# Mutating a nanobody against a Gemmatimonadota CSD protein

The surface this nanobody covered was an extended, proline-rich stretch of the target and the neighbouring face of a β-sheet, with charged residues around the margins. The target was a cold-shock domain (CSD)-containing protein from Gemmatimonadota, possibly just one domain of it. All structures and binding effects here were computed, and none were measured.

Target sequence: MSQSKRPDDLAREAAGEPPQPIGTVATRIGTVKYWREEKGYGAIASDATAPWDIWCHFMHIAEMPGFRSLEPGQRVDVEYIRMDQESFRFIATRVRRLDAA

Starting nanobody: QVQLVESGGGLVQAGGSLRLSCAASGSIDRIFIMGWYRQAPGKQRELVATIFIGIGIKYADSVKGRFTISRDNAKNTVYLQMNSLKPEDTAVYYCRHRIIVGRILWNYWGQGTQVTVSS

Predicted complex (target, then binder):
Amino acid sequence: MSQSKRPDDLAREAAGEPPQPIGTVATRIGTVKYWREEKGYGAIASDATAPWDIWCHFMHIAEMPGFRSLEPGQRVDVEYIRMDQESFRFIATRVRRLDAA
Amino acid sequence: QVQLVESGGGLVQAGGSLRLSCAASGSIDRIFIMGWYRQAPGKQRELVATIFIGIGIKYADSVKGRFTISRDNAKNTVYLQMNSLKPEDTAVYYCRHRIIVGRILWNYWGQGTQVTVSS
Repeated sequence: MSQSKRPDDLAREAAGEPPQPIGTVATRIGTVKYWREEKGYGAIASDATAPWDIWCHFMHIAEMPGFRSLEPGQRVDVEYIRMDQESFRFIATRVRRLDAA
Repeated sequence: QVQLVESGGGLVQAGGSLRLSCAASGSIDRIFIMGWYRQAPGKQRELVATIFIGIGIKYADSVKGRFTISRDNAKNTVYLQMNSLKPEDTAVYYCRHRIIVGRILWNYWGQGTQVTVSS
């Protein structure tokens, strides 16, 4: 129903604006390409996003007690969004380690 | 339900400083972009500063070197330190977060806080 909004709705909504949907997150299987332990981030490769990697920060690693990090070759279930920026196209919003393949 | 509440606005002389805060309540471990926008009278809302989790920080050219965005991970609070304020910085300042809820990416906006810089 958001497609039927009046032209002035954005101006009227500025003072008490409801949350606006932007898009749907995607979930895929990926493989950790590299992990920079000192910086706490790395890259995940997935067929769904090739040739672009998915960036992952340690704070988005789920179901991992203690120090959160990934290892190259680790299979993951990755939830991500498209970010169309000069350096990359995708960023992880949640990553869960899977059993070894 | 996610709710954003801004504070720290007010009246300040040119050259002065203010620190804005934005406290987020609700499911905060799903926030991945935090930021500040502003809207001056008669102008469109514009980006001031954002933090992209896992990417970095971006500033509007007009505030670079004067404003600093930061966050407190423990309290899910984002700050905007505004130094060397100018009359042109007068605006309503809004925090905006991009948050995942129900597998949908959402923009959440605060109610805004007025910043007025007198000459």

Numbering runs sequentially along each chain and follows no antibody scheme. Each step mutated the incumbent, meaning the best binder so far, and was compared with it.

## 1. Ile104 to Thr

Changing Ile104 to Thr in CDR3 left computed binding about the same. Isoleucine had rested against target Pro21, whereas threonine only grazed Pro21 and Gly23, and binder Phe32 picked up target Ile91. The Pro21 contact seemed to contribute little. The starting design remained the incumbent.

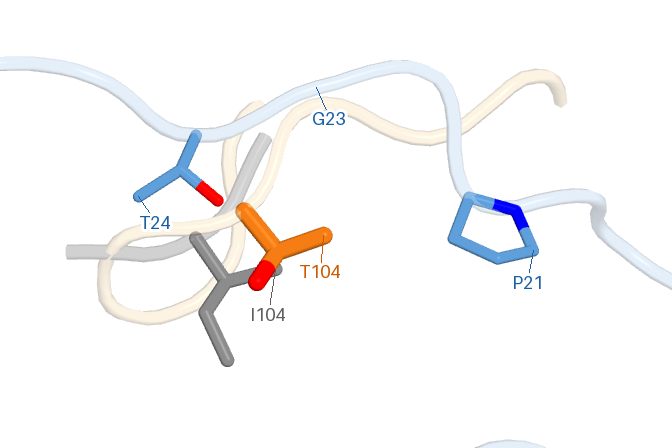
Ile104 to Thr near Pro21, Gly23 and Thr24, with the old side chain gray, the new one orange and target residues blue. The close-ups each come from a single predicted structure, whose polar contacts are dashed; the discussion ignores those that don't recur across predictions.

## 2. Phe32 to Val and Phe52 to Thr

Together, Phe32 to Val in CDR1 and Phe52 to Thr in CDR2 were predicted to strengthen binding. Phe32 had covered target Ile81 and Thr93, and valine kept only Ile81. Phe52 had leaned on target Met83, which threonine hardly reached. The rings may have been too bulky for this face of the sheet, though neither mutation was tested alone. Both were carried forward.

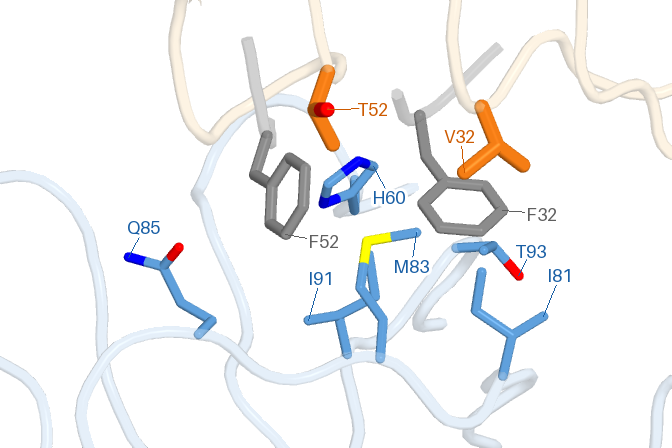
Phe32 to Val and Phe52 to Thr, with target Ile81, Met83 and Thr93 among the residues drawn.

## 3. Ile55 to Asn

With Ile55 changed to Asn in CDR2, the modelled interaction got weaker. Isoleucine had sat against target Gln85 and Ile91, while asparagine left both and only brushed His57. A polar amide was probably a poor substitute for hydrocarbon beside Ile91. New contacts from binder Arg30 and Ile53 did not compensate, and Ile55 stayed.

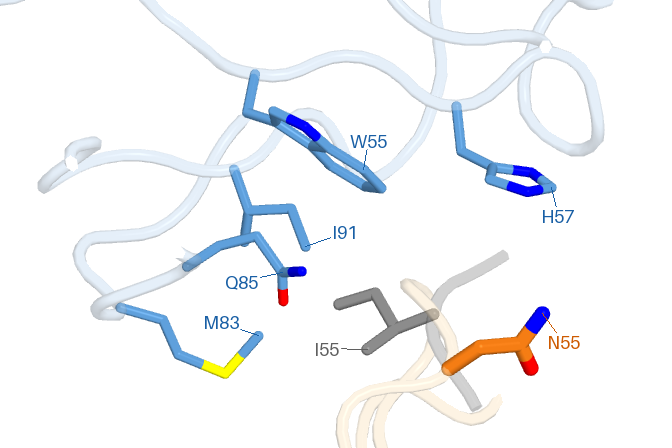
Ile55 to Asn, shown with target Trp55, His57, Gln85 and Ile91.

## 4. Ile104 to Val

Ile104 to Val made no appreciable difference to computed binding. Valine, one carbon shorter, still lay against target Pro21, so the extra carbon appeared dispensable. The incumbent was unchanged.

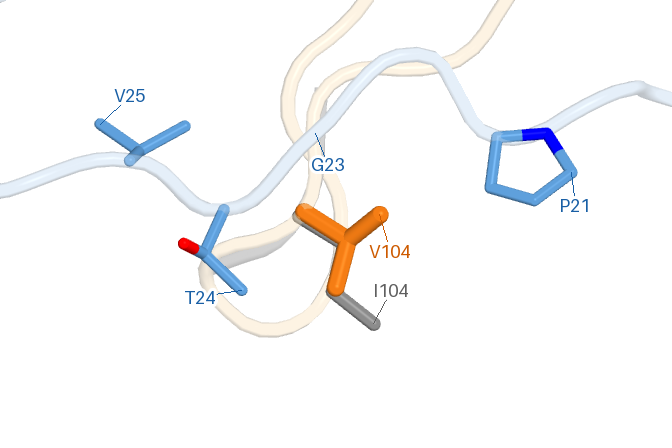
Ile104 to Val beside target Pro21, Gly23, Thr24 and Val25.

## 5. Ile53 to Thr

The variant with Ile53 changed to Thr in CDR2 was about as likely to bind, by the model. Both residues hydrogen-bonded to target His60 through their backbone, an interaction that needs no particular side chain. Threonine added contact with target Met59 to no evident benefit and was not adopted.

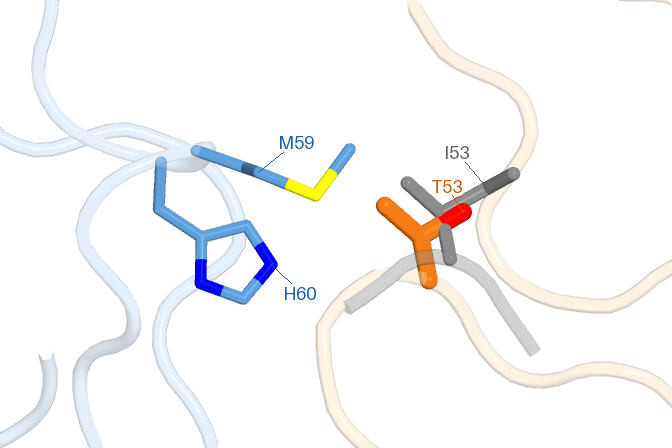
Ile53 to Thr next to target Met59 and His60.

## 6. Trp106 to Thr and Asn107 to Ala

When Trp106 went to Thr and Asn107 to Ala, both in CDR3, computed binding went down. Tryptophan had spanned target Pro19, Gln20 and Pro21, but threonine merely skimmed Pro21 and Ile22. Alanine kept Asn107's contact with target Ile22 while losing Asp8 and the backbone hydrogen bond to Gln20. Aromatic rings stack well on prolines, so losing the indole plausibly mattered, but the two effects could not be separated. Neither mutation was kept.

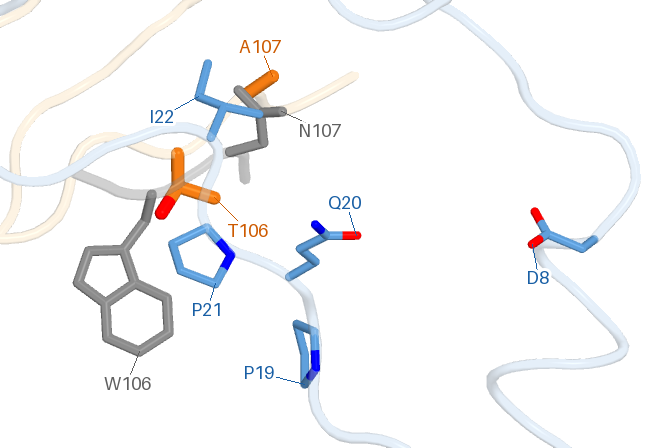
Trp106 to Thr and Asn107 to Ala along target Pro19 to Ile22, with Asp8 also drawn.

## 7. Asn107 to Leu

Mutating Asn107 to Leu made the modelled interaction stronger. Leucine gave up target Asp8 but preserved the backbone hydrogen bond to Gln20 and the contact with Ile22, for which a nonpolar side chain was probably the better partner. Nearby, binder Leu105 settled against target Gly23, and framework Trp109 gained a hydrogen bond to target Glu17. This variant became the incumbent.

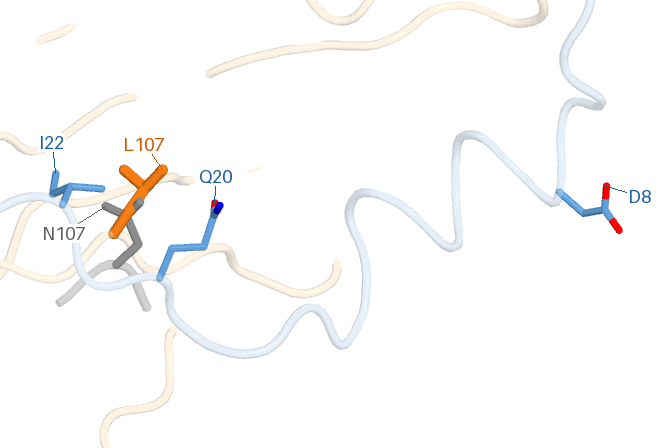
Asn107 to Leu with target Asp8, Gln20 and Ile22.

## 8. Leu105 to Arg

Leu105 to Arg, in CDR3, was predicted to weaken binding severely. Leucine had nestled against target Ile22 and Gly23 and paired with both through backbone hydrogen bonds, as neighbouring β-strands do. The arginine variant could not be placed reliably on the target, so its contacts were unknown. A long, charged side chain presumably did not suit this nonpolar spot, and Leu105 stayed.

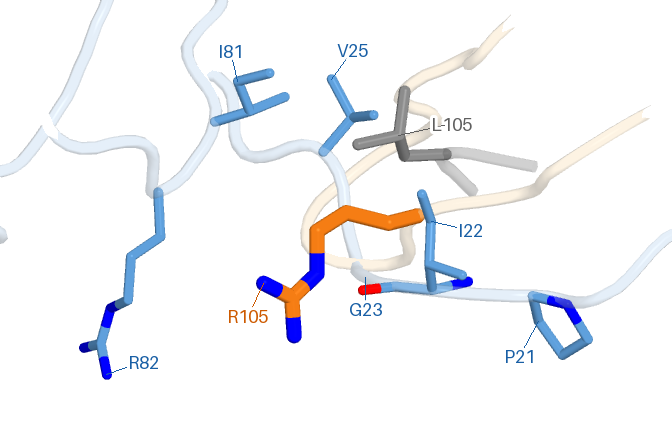
Leu105 to Arg, with the variant laid onto the earlier design's pose near target Ile22, Gly23, Val25 and Ile81.

## 9. Ile53 to Thr and Ile55 to Val

Combining Ile53 to Thr with Ile55 to Val lowered computed binding. Thr53 made firmer contact with target His60 than isoleucine had, while Val55 traded target Gln85 and Ile91 for Trp55. Binder Leu105 also lost target Gly23. Since Thr53 alone had been neutral in an earlier incumbent, the shorter reach of Val55 was the likelier cause. The pair was dropped.

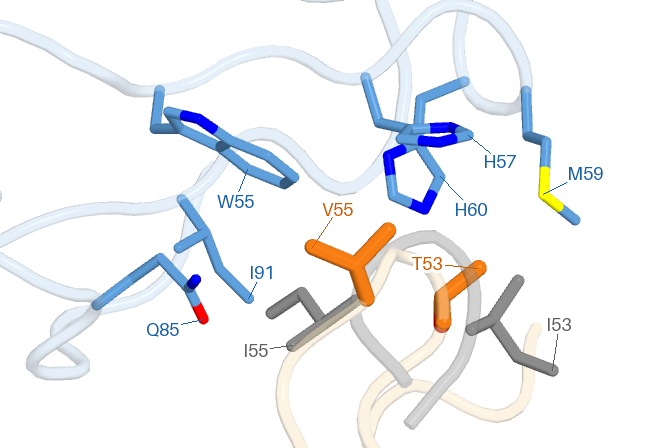
Ile53 to Thr and Ile55 to Val, with target Trp55, His60, Gln85 and Ile91 in view.

## 10. Arg98 to Lys

Swapping Arg98 for Lys in CDR3 left the modelled interaction essentially unchanged. Both side chains lay against target Ile22, and both offer a long aliphatic stem, which suggested that the guanidinium group was not essential. The incumbent kept Arg98.

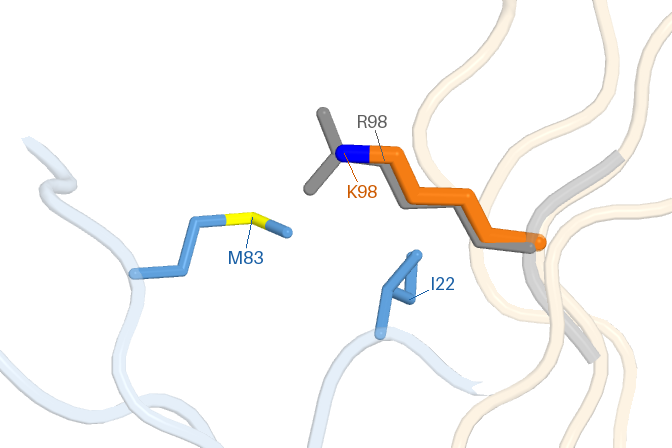
Arg98 to Lys near target Ile22 and Met83.

## 11. Arg30 to Leu and Ile53 to Asn

With Arg30 changed to Leu in CDR1 and Ile53 to Asn, the nanobody was less likely to bind, by the model. Arg30 had formed a salt bridge with target Glu79 and touched Thr93 and the like-charged Arg94. Leucine reached only His60 and Thr93. Asn53 gained a hydrogen bond to target His60, while binder Ile55 lost target Ile91. The missing salt bridge was a reasonable suspect, though not isolated here. Both mutations were discarded.

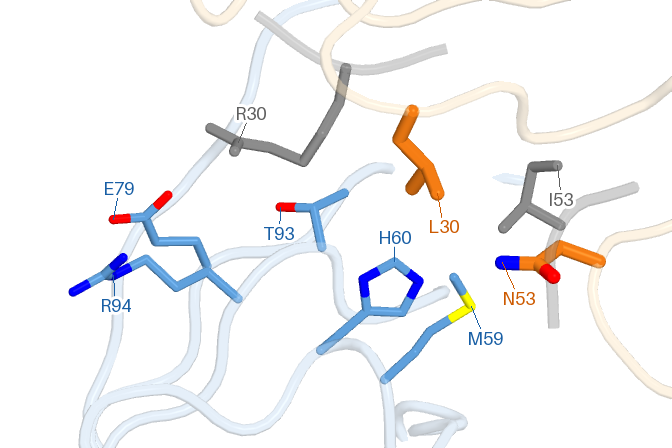
Arg30 to Leu and Ile53 to Asn, shown with target His60, Glu79, Thr93 and Arg94.

## 12. Tyr108 to Glu

Computed binding fell when Tyr108 was changed to Glu in CDR3. Both residues touched target Pro19, so the contacts alone did not explain it. An aromatic face may have suited the proline ring better, or the new negative charge may have been unwelcome near target Glu17. Tyr108 was retained.

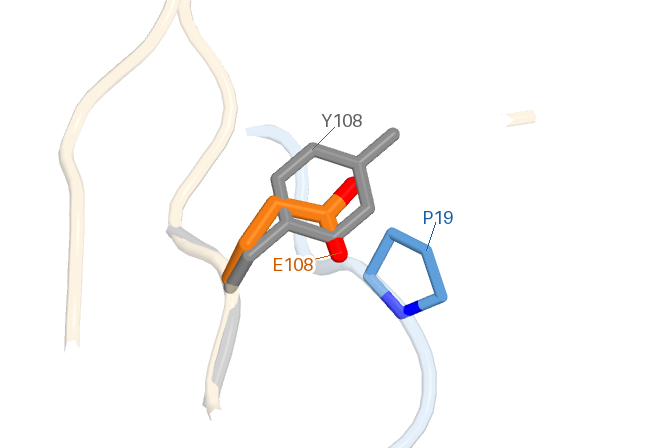
Tyr108 to Glu beside target Pro19.

## 13. Gly54 to Arg

Gly54 to Arg, in CDR2, made the modelled interaction much weaker. Glycine had lightly touched target Trp55, His57, Met59 and His60, whereas arginine found no consistent partner. Binder Val32, Ile53 and Leu105 gained contacts without making up the loss. The loop may have needed glycine's small size or backbone flexibility, and the mutation was rejected.

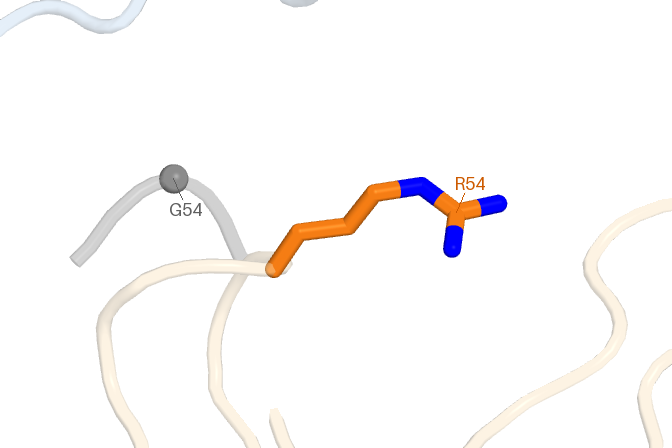
Gly54 to Arg, with the old binder laid onto the new pose and no target residue close enough to draw.

## 14. Leu105 to Asn

Replacing Leu105 with Asn sent computed binding sharply down. The backbone hydrogen bonds to target Ile22 and Gly23 survived, as did contact with Ile22, but the close fit against Gly23 was lost. Asparagine is near leucine in size, so this result and step 8 together suggested a need for a hydrophobic side chain on top of the backbone pairing. The incumbent stood.

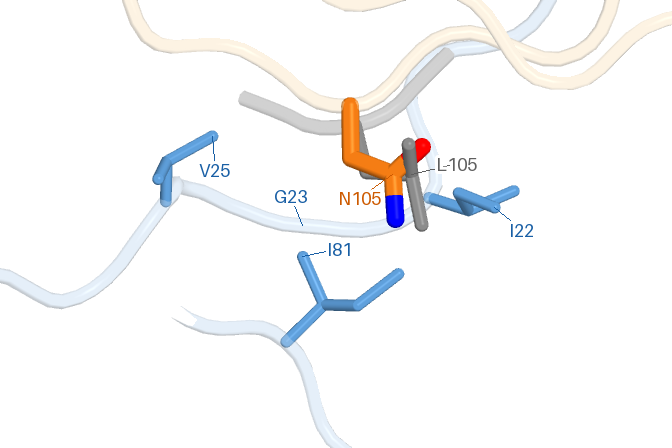
Leu105 to Asn among target Ile22, Gly23, Val25 and Ile81.

## 15. Ile33 to Pro and Ile100 to Asn

The combination of Ile33 to Pro in CDR1 and Ile100 to Asn in CDR3 was far less likely to bind, by the model. Ile33 had touched target Met83, and Ile100 had lain against target Val25 and Thr93. No dependable arrangement of the new complex emerged. Proline could have distorted the backbone, asparagine could have spoiled a nonpolar contact, or both. Neither was carried forward.

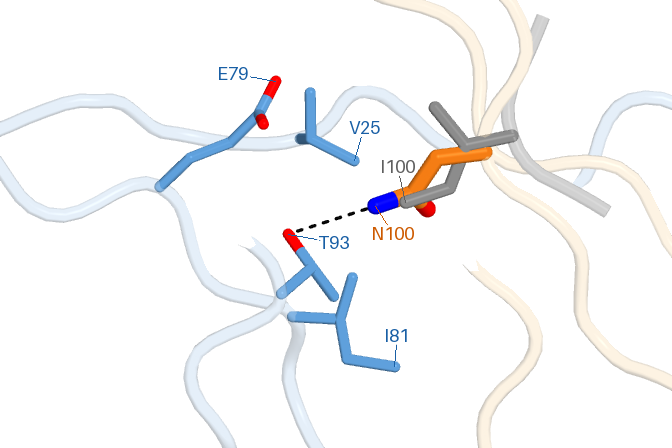
Ile100 to Asn, with target Val25, Glu79, Ile81 and Thr93.

## 16. Ile104 to Val

Tried again with Leu107 now present, Ile104 to Val left computed binding roughly level. Valine kept the contact with target Pro21, while binder Trp109 moved from target Glu17 to Ala15 and the backbone of Ala14. Position 104 again looked tolerant, and the incumbent kept isoleucine.

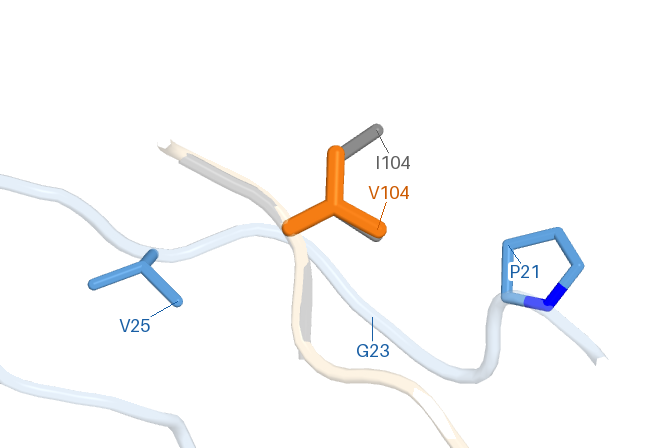
Ile104 to Val near target Pro21, Gly23 and Val25.

## 17. Arg30 to Phe

On its own, Arg30 to Phe was predicted to weaken binding. Like leucine in step 11, phenylalanine touched target His60 and Thr93 and could not form the salt bridge to Glu79. The binder also shifted, bringing its Thr52 against target Met83 and Gln85. Both results fitted the idea that the salt bridge was worth keeping despite nearby target Arg94. Arg30 stayed.

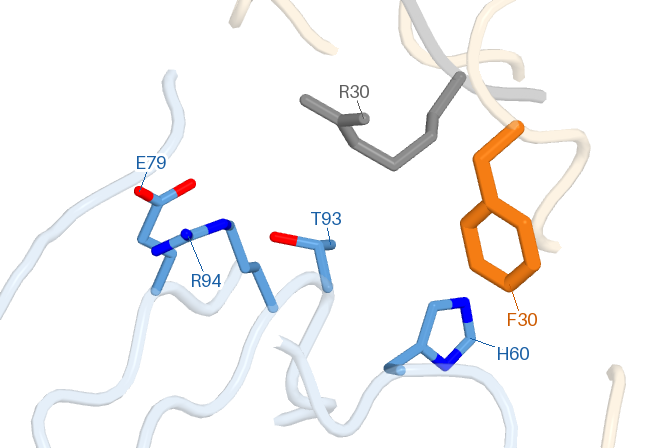
Arg30 to Phe with target His60, Glu79, Thr93 and Arg94.

## 18. Gly54 to Leu

The modelled interaction weakened with Gly54 changed to Leu. Unlike glycine, leucine pressed against target Trp55, His57, His60 and Ile91, yet binder Arg30 lost its salt bridge to target Glu79. As with arginine here, added bulk may have disturbed the fit of the surrounding loops, outweighing any local gain. Gly54 was kept.

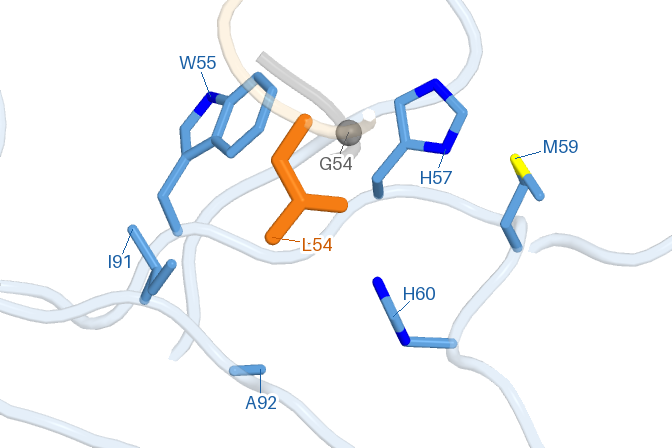
Gly54 to Leu among target Trp55, His57, His60 and Ile91.

## 19. Ile33 to Thr

After Ile33 was changed to Thr, computed binding went up. Isoleucine had rested on target Met83, which threonine scarcely touched, so the contacts offered no clear explanation. A smaller β-branched residue may have eased crowding near Met83, without the backbone restriction of the proline in step 15. Thr33 was carried forward.

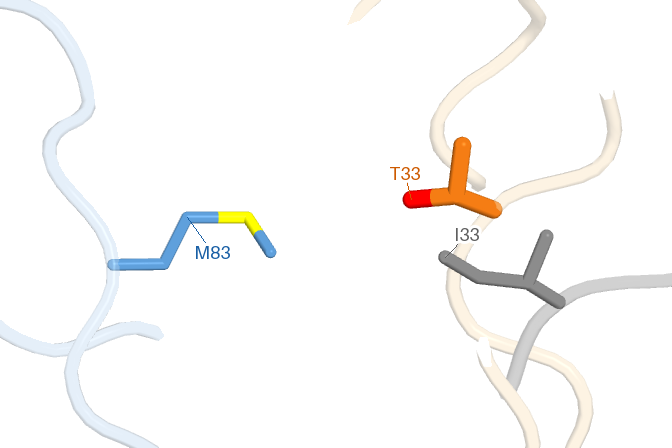
Ile33 to Thr beside target Met83.

## The resulting design

The best design overall carried Phe32 to Val, Ile33 to Thr, Phe52 to Thr and Asn107 to Leu. It was far more likely to bind than the starting nanobody, by the model, although confidence in its interface was only moderate.

Final nanobody: QVQLVESGGGLVQAGGSLRLSCAASGSIDRIVTMGWYRQAPGKQRELVATITIGIGIKYADSVKGRFTISRDNAKNTVYLQMNSLKPEDTAVYYCRHRIIVGRILWLYWGQGTQVTVSS

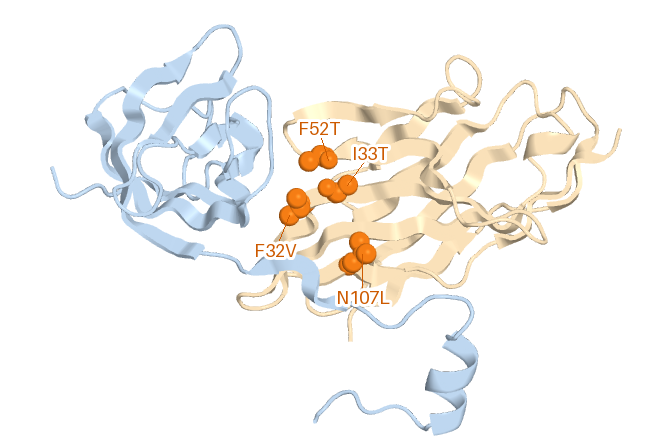
The whole final complex, with the target pale blue, the binder pale orange and side chains that differ from the start as orange spheres.

## What this target wants from a binder

The predictions favored a CDR3 that ran along target Gln20 to Val25, anchored by backbone hydrogen bonds from binder positions 103, 105 and 107. Leucine was preferred at 105 and 107, beside target Ile22. Aromatic Tyr108 suited target Pro19. Trp106 on the prolines and Ile100 against target Val25 and Thr93 also looked worth keeping, though each was changed only as part of a pair.

Elsewhere, the model favored binder Arg30 opposite target Glu79, glycine at 54, and isoleucine at 55 reaching target Gln85 and Ile91. Near target Ile81 and Met83 it preferred smaller side chains: Thr33, and Val32 with Thr52 as a pair. Binder positions 53, 98 and 104 tolerated modest substitutions without a predicted gain.

The changes to avoid, by these predictions, were polar or charged residues at 105, bulk at 54, shorter or polar residues at 55, glutamate at 108, and hydrophobic replacements for Arg30.